Mutations at the interface between a nanobody and a DUF5681 protein

The target is a DUF5681 domain-containing protein from Rhodobacterales, or possibly one domain of it. Its binding site is largely helical, with leucines and alanines set among glutamates and arginines.

Target sequence: MYRSGVLVGIPRAERFAIHKLIVAERRHGGPDQAKARKDRAQAAFLISILAKDRPDDLAEAFEDALSRGPRLRERLEATLARMPESAEGLRGLM

Starting nanobody sequence: QVQLQESGGGLVQAGGSLRLSCAVSGSTFGINIMGWYRQAPGKQREFVASITSAGTAAYRDSVKGRFTISRDNAKNTVYLQMNSLKPEDTAVYYCNAFRLWNGGRLVLEDYWGQGTQVTVSS

Predicted structure:
């Protein structure tokens, strides 16, 4: 049985996950493809854990980001479109 | 509810082409990401392609340059044009729709079609 204790000591992990989604989009198509893949993997891991441990905080951070305007919304949608395994993790919020 | 109906699958020789269609009906508001996944017997379902409502597309590396996803928002239909097909592309192809939010709330709802068989003979 695996535990989610890895989040202990990571303040604002939900904001960090959103940040990684945004940074991954900025890096897509540029010279840092390996970093973009790393950012997506980090976001996917955090989202899968936070959906379990702190679902209300994750949802609030996501909704705050989504409400800031259509450009940020489109960027988040674009990076999530590239993250099939992360989409699996996000499904757990509901 | 959201319903997805795939069509366009079939048998084709290696090097050939097929075009898959996925008609989306029901409560389509807030569906932000649509895509195609595939599953061969005995294997895990794998990502093939996705597209946002704004038209941003993403692809599995092994299909880039051969497959093209497109979306007709007026018809609520997503397409996968598959060119230069290889035997390893043989699988059941599933359409996927992902509703990200509704009415300012995060909903993260995931809908799947029934699948359409694609068989590529060598």
């Amino acid at each position: 049985m695996y535990r989610s204790g890895v989040l202990v000591g990571i303040p604002r992990a939900e904001r960090f996950a959103i940040h990684k989604l945004i940074v991954a989009e900025r890096r897509h198509g540029g010279p840092d493809q390996a970093k973009a893949r790393k950012d997506r993997a980090q976001a996917a891991f955090l989202i899968s854990i936070l959906a379990k441990d702190r679902p209300d905080d994750l949802a609030e951070a996501f909704e705050d980001a989504l409400s800031r305007g259509p450009r940020l919304r489109e960027r988040l949608e674009a990076t999530l479109a590239r993250m099939p395994e992360s989409a699996e993790g996000l499904r757990g919020l509901m | 509810q959201v319903q997805l109906q795939e069509s366009g699958g079939g048998l084709v020789q290696a090097g050939g082409s097929l075009r898959l269609s996925c008609a989306v009906s029901g409560s389509t508001f807030g569906i932000n990401i649509m895509g195609w996944y595939r599953q061969a017997p005995g294997k895990q379902r794998e990502f093939v392609a996705s597209i946002t409502s704004a038209g941003t597309a993403a692809y599995r590396d092994s299909v880039k340059g051969r497959f093209t996803i497109s979306r007709d928002n007026a018809k609520n239909t997503v397409y996968l044009q598959m060119n230069s097909l290889k035997p390893e592309d043989t699988a059941v192809y599933y359409c996927n729709a992902f509703r990200l939010w509704n009415g300012g709330r995060l909903v993260l709802e995931d809908y799947w079609g029934q699948g359409t068989q694609v068989t590529v003979s060598s």

All structures and outcomes here are computed, not measured in the laboratory. Numbering runs sequentially along each chain and follows no antibody scheme. Each step mutates the parent, the best design so far, which is replaced only when a variant surpasses it.

The first step puts tyrosine in place of Asn32 in CDR1 and phenylalanine in place of both Leu106 and Leu108 in CDR3. The variant is predicted to bind more weakly than the parent. In the parent, Asn32 hydrogen-bonds to target Glu77, Leu106 lies against target Ala59, Phe62 and Glu63, and Leu108 against target Leu90 and Leu93. The variant cannot be placed reliably, so the cause is unresolved.

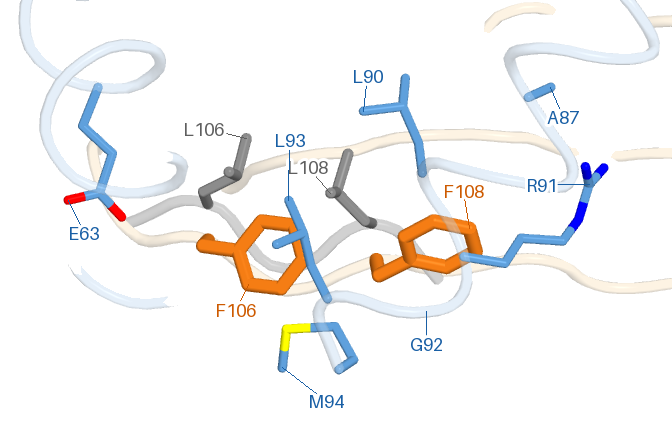
Phenylalanines at 106 and 108 are overlaid on the parent's pose near target Glu63, Leu90 and Leu93, with old side chains gray, new ones orange and target residues blue. Throughout, dashed lines are the polar contacts of just the one model drawn; some don't hold up in repeat predictions, and the text doesn't count them.

Serine in place of Thr56, in CDR2, appears to leave modelled binding no better or worse. Threonine rests on target Ala78, which serine, a methyl group smaller, only grazes. That contact seems to matter little, and the parent stands.

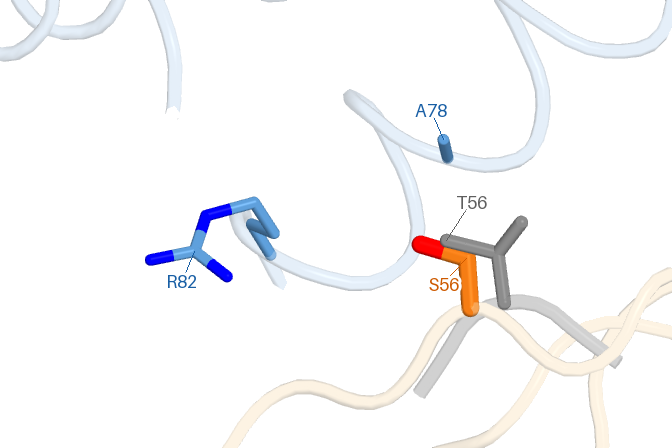
Serine in place of Thr56, near target Ala78 and Arg82.

With aspartate in place of Thr52, tyrosine in place of Asn96 and serine in place of Leu106, the binder is predicted to fall far short of the parent. No dependable complex emerges. Aspartate may repel target Glu77, against which Thr52 sits, serine gives up nonpolar bulk, and tyrosine enlarges a residue that only brushes target Arg91.

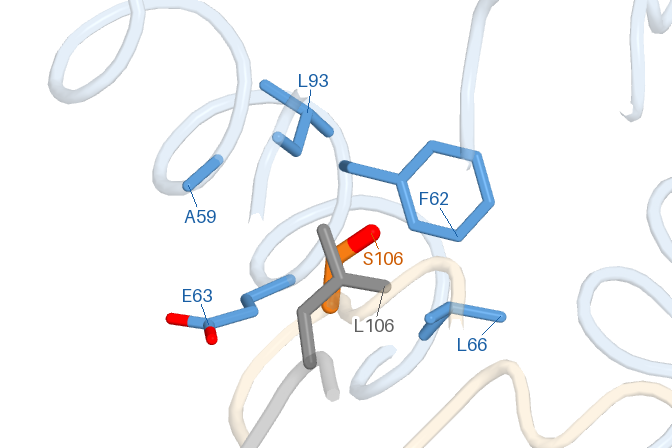
Serine at 106, overlaid on the parent's pose near target Ala59, Phe62 and Glu63.

Versus the parent, a variant with valine in place of Thr52, phenylalanine in place of Trp101 and tyrosine in place of Leu106 is expected to bind far worse. Its placement is uncertain. Phenylalanine may cover target Leu66 and Arg73 less well than tryptophan does, though either accompanying mutation could be responsible.

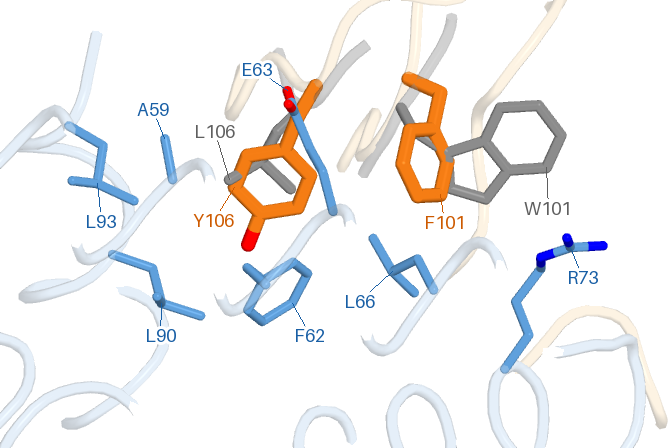
Tyrosine at 106 and phenylalanine at 101, overlaid on the parent's pose near target Phe62, Leu66 and Arg73.

For glutamate in place of Ile33, glutamate in place of Arg105 and asparagine in place of Asp110, computed affinity declines sharply. There is no trustworthy structure, but charge is a plausible explanation: the new acids would lie near target Leu80 and Glu63, respectively, and asparagine cannot keep the salt bridge to target Arg91.

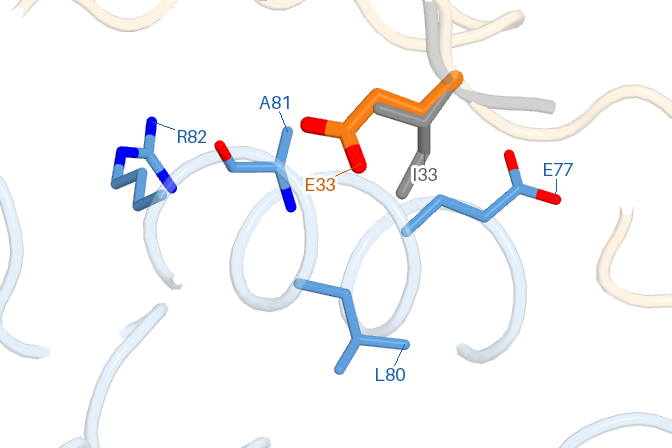
Glutamate at 33, overlaid on the parent's pose near target Glu77, Leu80 and Ala81.

Lysine in place of Asn32, valine in place of Thr56 and phenylalanine in place of Leu108 together count as a predicted loss for binding. The original residues meet target Glu77, Ala78, Leu90 and Leu93, but the variant's orientation is too uncertain to show what becomes of those contacts.

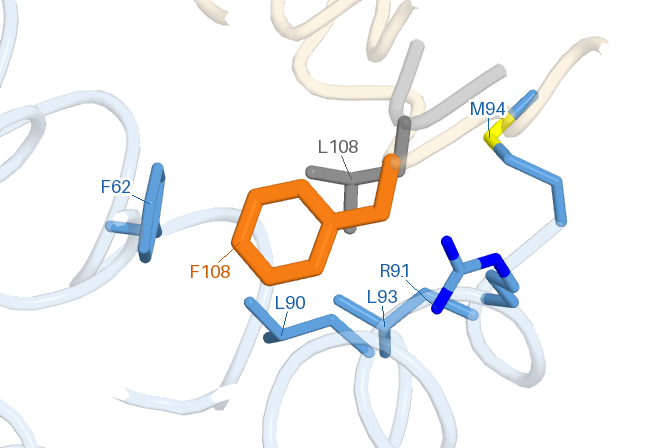
Phenylalanine at 108, overlaid on the parent's pose near target Leu90, Leu93 and Met94.

A variant with valine in place of Thr56, lysine in place of Gly104 and phenylalanine in place of Leu106 is expected to show stronger binding. Phe106 keeps leucine's contacts, including a backbone hydrogen bond to target Glu63, and also reaches target Leu66. Trp101 gains target Ser67, and Asp110 gains target Met94. Contacts at 56 and 104 are unchanged, so the ring is a plausible contributor, though its effect is not isolated. All three mutations carry forward.

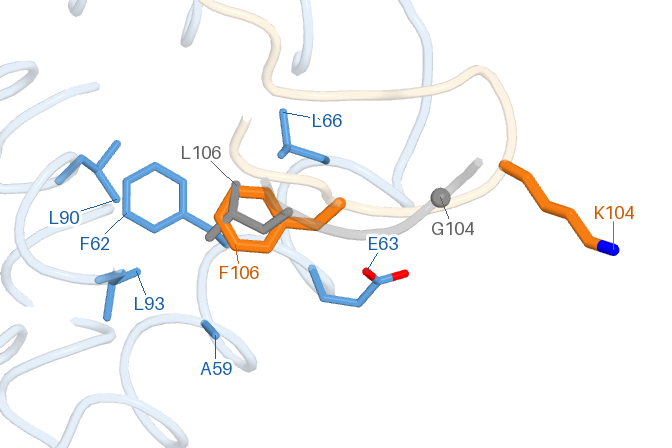
Phenylalanine at 106 and lysine at 104, with target Phe62, Glu63 and Leu66.

Leucine in place of Phe98, in CDR3, appears to weaken modelled binding. The ring lies against target Ala87 and Arg91, which leucine scarcely reaches, suggesting that this position needs a broad nonpolar side chain.

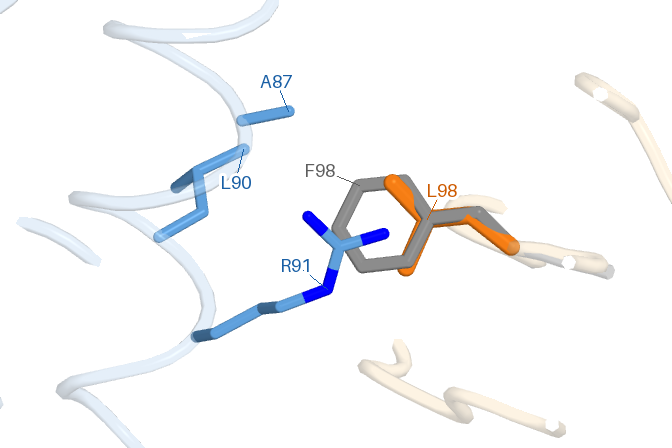
Leucine in place of Phe98, near target Ala87, Leu90 and Arg91.

With valine in place of Ile33, threonine in place of Val56 and phenylalanine in place of Leu108, the binder is predicted to outperform the parent, and all three are kept. The nanobody shifts on the target. Val33 retains only target Glu77, Thr56 has no lasting contact, and Phe108 meets target Ala87, Leu90 and Arg91, where leucine met Leu90, Leu93 and Met94. Framework Tyr37 takes over from Ser50 in hydrogen-bonding to the backbone of target Ala81, and Gln44 bonds to target Glu85. The gain may belong to this whole rearrangement.

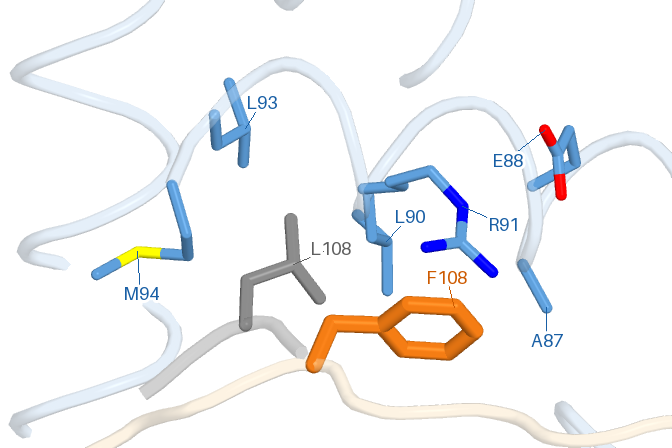
Phenylalanine in place of Leu108, near target Ala87, Leu90 and Arg91.

Against this parent, a variant with arginine in place of Val33, histidine in place of Leu100 and tyrosine in place of Lys104 is predicted to bind far worse. It finds no clear orientation. Arginine may be too bulky where valine meets target Glu77, and histidine too polar where leucine meets target Leu66.

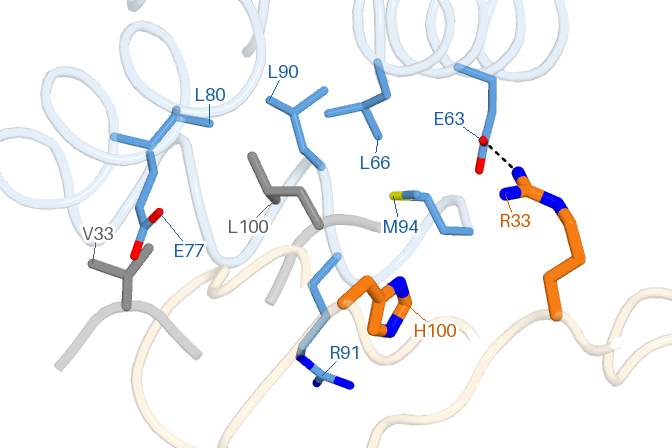
Histidine at 100 and arginine at 33, with target Leu66, Glu77 and Leu80.

For glycine in place of Ser53, leucine in place of Thr56 and arginine in place of Phe106, computed affinity drops steeply. The complex is poorly defined. Neither CDR2 residue has a stable contact in the parent, whereas Phe106 lies among target Ala59, Phe62, Leu66, Leu93 and Met94, a nonpolar patch probably unsuited to a charge.

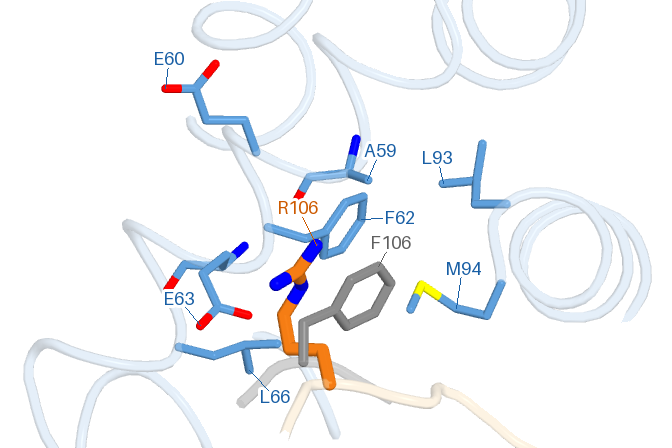
Arginine at 106, overlaid on the parent's pose near target Phe62, Leu66 and Leu93.

Isoleucine in place of Val33, leucine in place of Phe106 and serine in place of Asp110 amount to a large predicted loss. The nanobody slips back toward its starting arrangement, giving up the hydrogen bonds from Tyr37 and Gln44. Leu106 misses target Leu93, and Ser110 trades the salt bridge with target Arg91 for a hydrogen bond to target Glu88. Any of these changes may contribute.

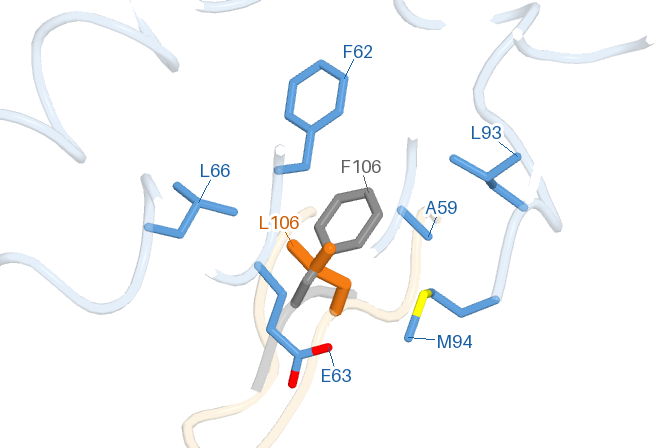
Leucine in place of Phe106, near target Phe62, Leu66 and Leu93.

The variant with methionine in place of Lys104 is expected to bind more weakly. Both side chains only skim target Glu63, but Phe106 loses touch with target Leu93. Lysine may help through longer-range attraction or by influencing the shape of CDR3.

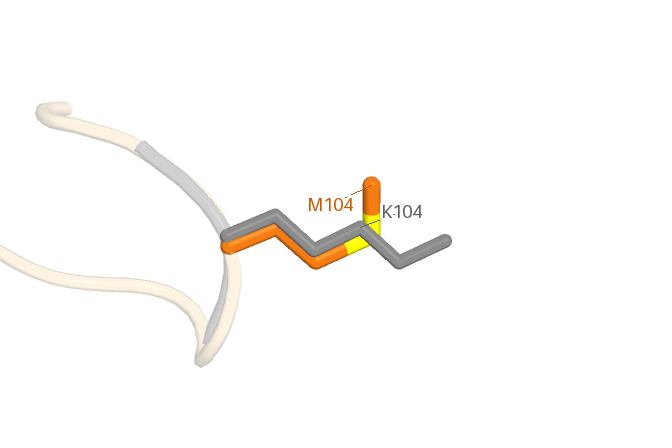
Methionine in place of Lys104, with no target residue close enough to draw.

Serine in place of Tyr59, tyrosine in place of Arg105 and glutamate in place of Phe108 appear to leave modelled binding much weaker. The variant has no reliable placement. Tyr59 bonds to target Arg82 through its backbone, as serine also could, and Arg105 only grazes target Glu63. The likeliest cause is therefore the acid at 108, where a ring had covered target Ala87 and Leu90.

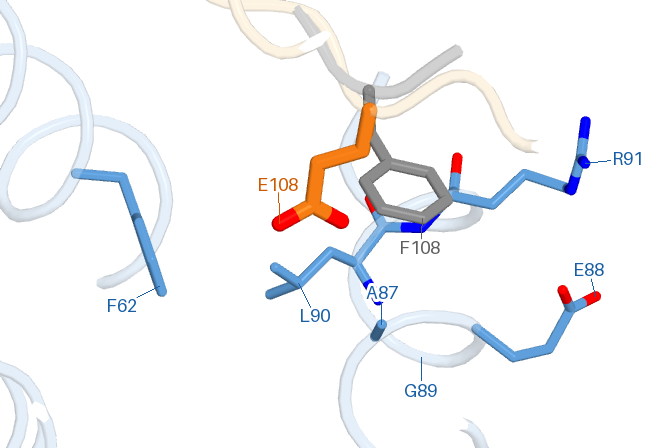
Glutamate at 108, overlaid on the parent's pose near target Ala87, Glu88 and Leu90.

With valine in place of Met34, in CDR1, the binder is predicted to surpass the parent, and the mutation is retained. Neither residue steadily touches the target, and the bond from Gln44 to target Glu85 disappears, so the contacts do not explain the gain.

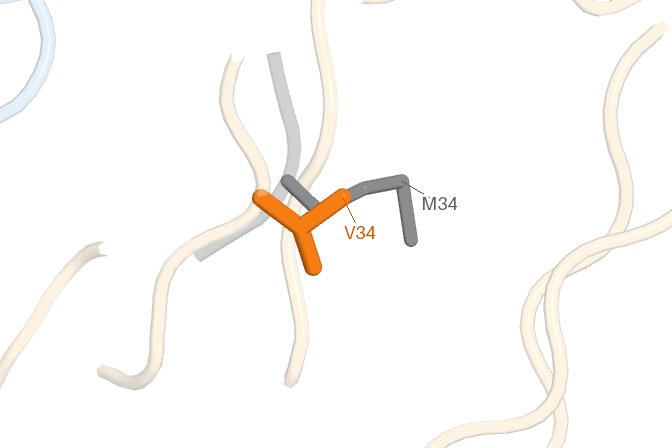
Valine in place of Met34, with no target residue close enough to draw.

Versus the new parent, the variant with isoleucine in place of Asn32 is expected to bind far worse. Isoleucine cannot form asparagine's hydrogen bond to target Glu77, but without a dependable structure the loss cannot be assigned to that bond. A side chain that branches next to the backbone may instead distort CDR1.

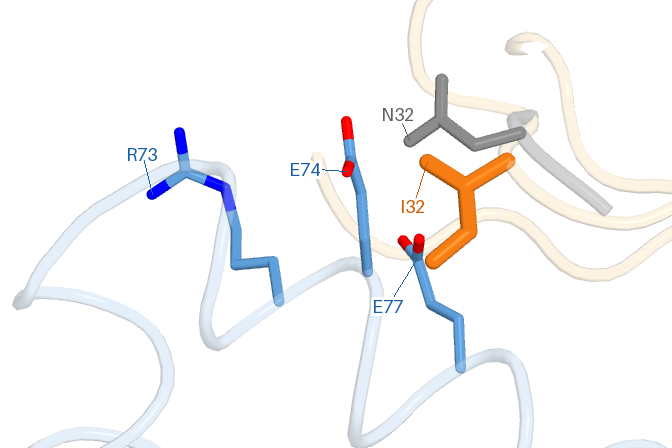
Isoleucine at 32, overlaid on the parent's pose near target Arg73, Glu74 and Glu77.

For lysine in place of Phe98, computed affinity falls sharply, and the complex is uncertain. In the shifted arrangement the ring rests on target Glu77, Leu80 and Ala81. Despite the nearby acid, a flexible, charged chain is probably a poor cover for this mostly nonpolar surface.

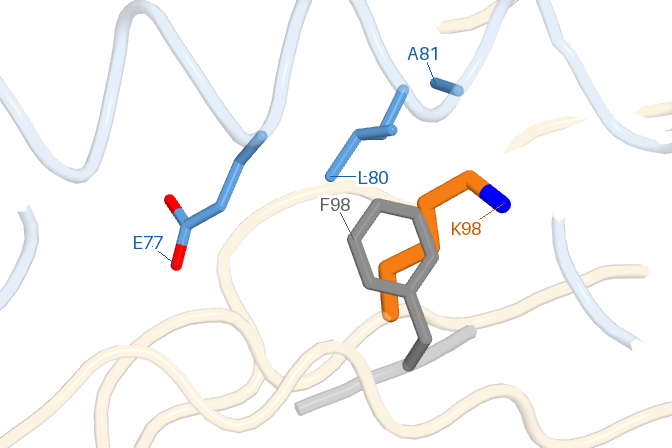
Lysine at 98, overlaid on the parent's pose near target Glu77, Leu80 and Ala81.

Tyrosine in place of Asn32, this time alone, counts as a predicted gain for binding and is kept. Tyrosine makes no lasting contact, so the hydrogen bond to target Glu77 seems dispensable. Elsewhere, Thr56 gains a hydrogen bond to target Glu74, while binder Asp61 loses a salt bridge with target Arg37. The benefit is probably indirect, and may depend on context, since the same mutation belongs to the weaker variant of the first step.

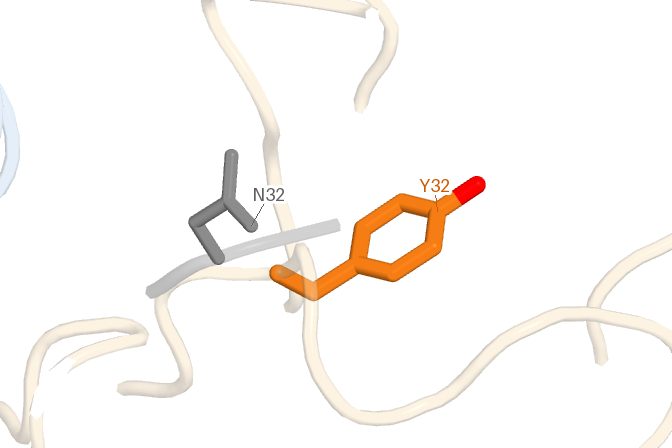
Tyrosine in place of Asn32, with the parent overlaid on the new pose and no target residue close enough to draw.

This last variant is the best design overall, with a confidently modelled interface and far better predicted binding than the starting nanobody. It differs from the start in carrying Tyr32, Val33, Val34, Lys104, Phe106 and Phe108.

Final nanobody sequence: QVQLQESGGGLVQAGGSLRLSCAVSGSTFGIYVVGWYRQAPGKQREFVASITSAGTAAYRDSVKGRFTISRDNAKNTVYLQMNSLKPEDTAVYYCNAFRLWNGKRFVFEDYWGQGTQVTVSS

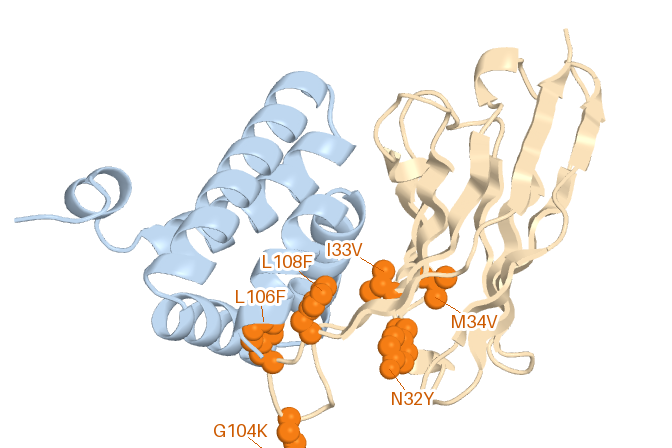
The whole final complex, with the target pale blue, the binder pale orange and the side chains that differ from the start as orange spheres.

The predictions favor a binder whose CDR3 lays large nonpolar side chains across the target's helices. Phe98 covers target Leu80 and Ala81, Leu100 and Trp101 gather around target Leu66, Phe106 fills the patch of target Phe62, Leu66, Leu93 and Met94, and Phe108 rests on target Ala87 and Leu90. Of these, only Phe98 is supported by single mutations. Complementary charges border this core, with Arg105 pairing with target Glu63, Asp110 with target Arg91, and lysine preferred to methionine at 104. Thr52 and Thr56 offer hydroxyl groups to target Glu74, while framework Tyr37, Phe47 and Trp112 cover the target from Ala81 to Pro84.

In CDR1, the predictions favor tyrosine at 32 and valine at 33 and 34, although these make little direct contact. They disfavor isoleucine at 32 and leucine or lysine at 98. Less certainly, because the mutations come in groups, they also disfavor a charge at 33, 106 or 108, a polar side chain at 100 or 106, a smaller ring at 101, and loss of the acid at 110.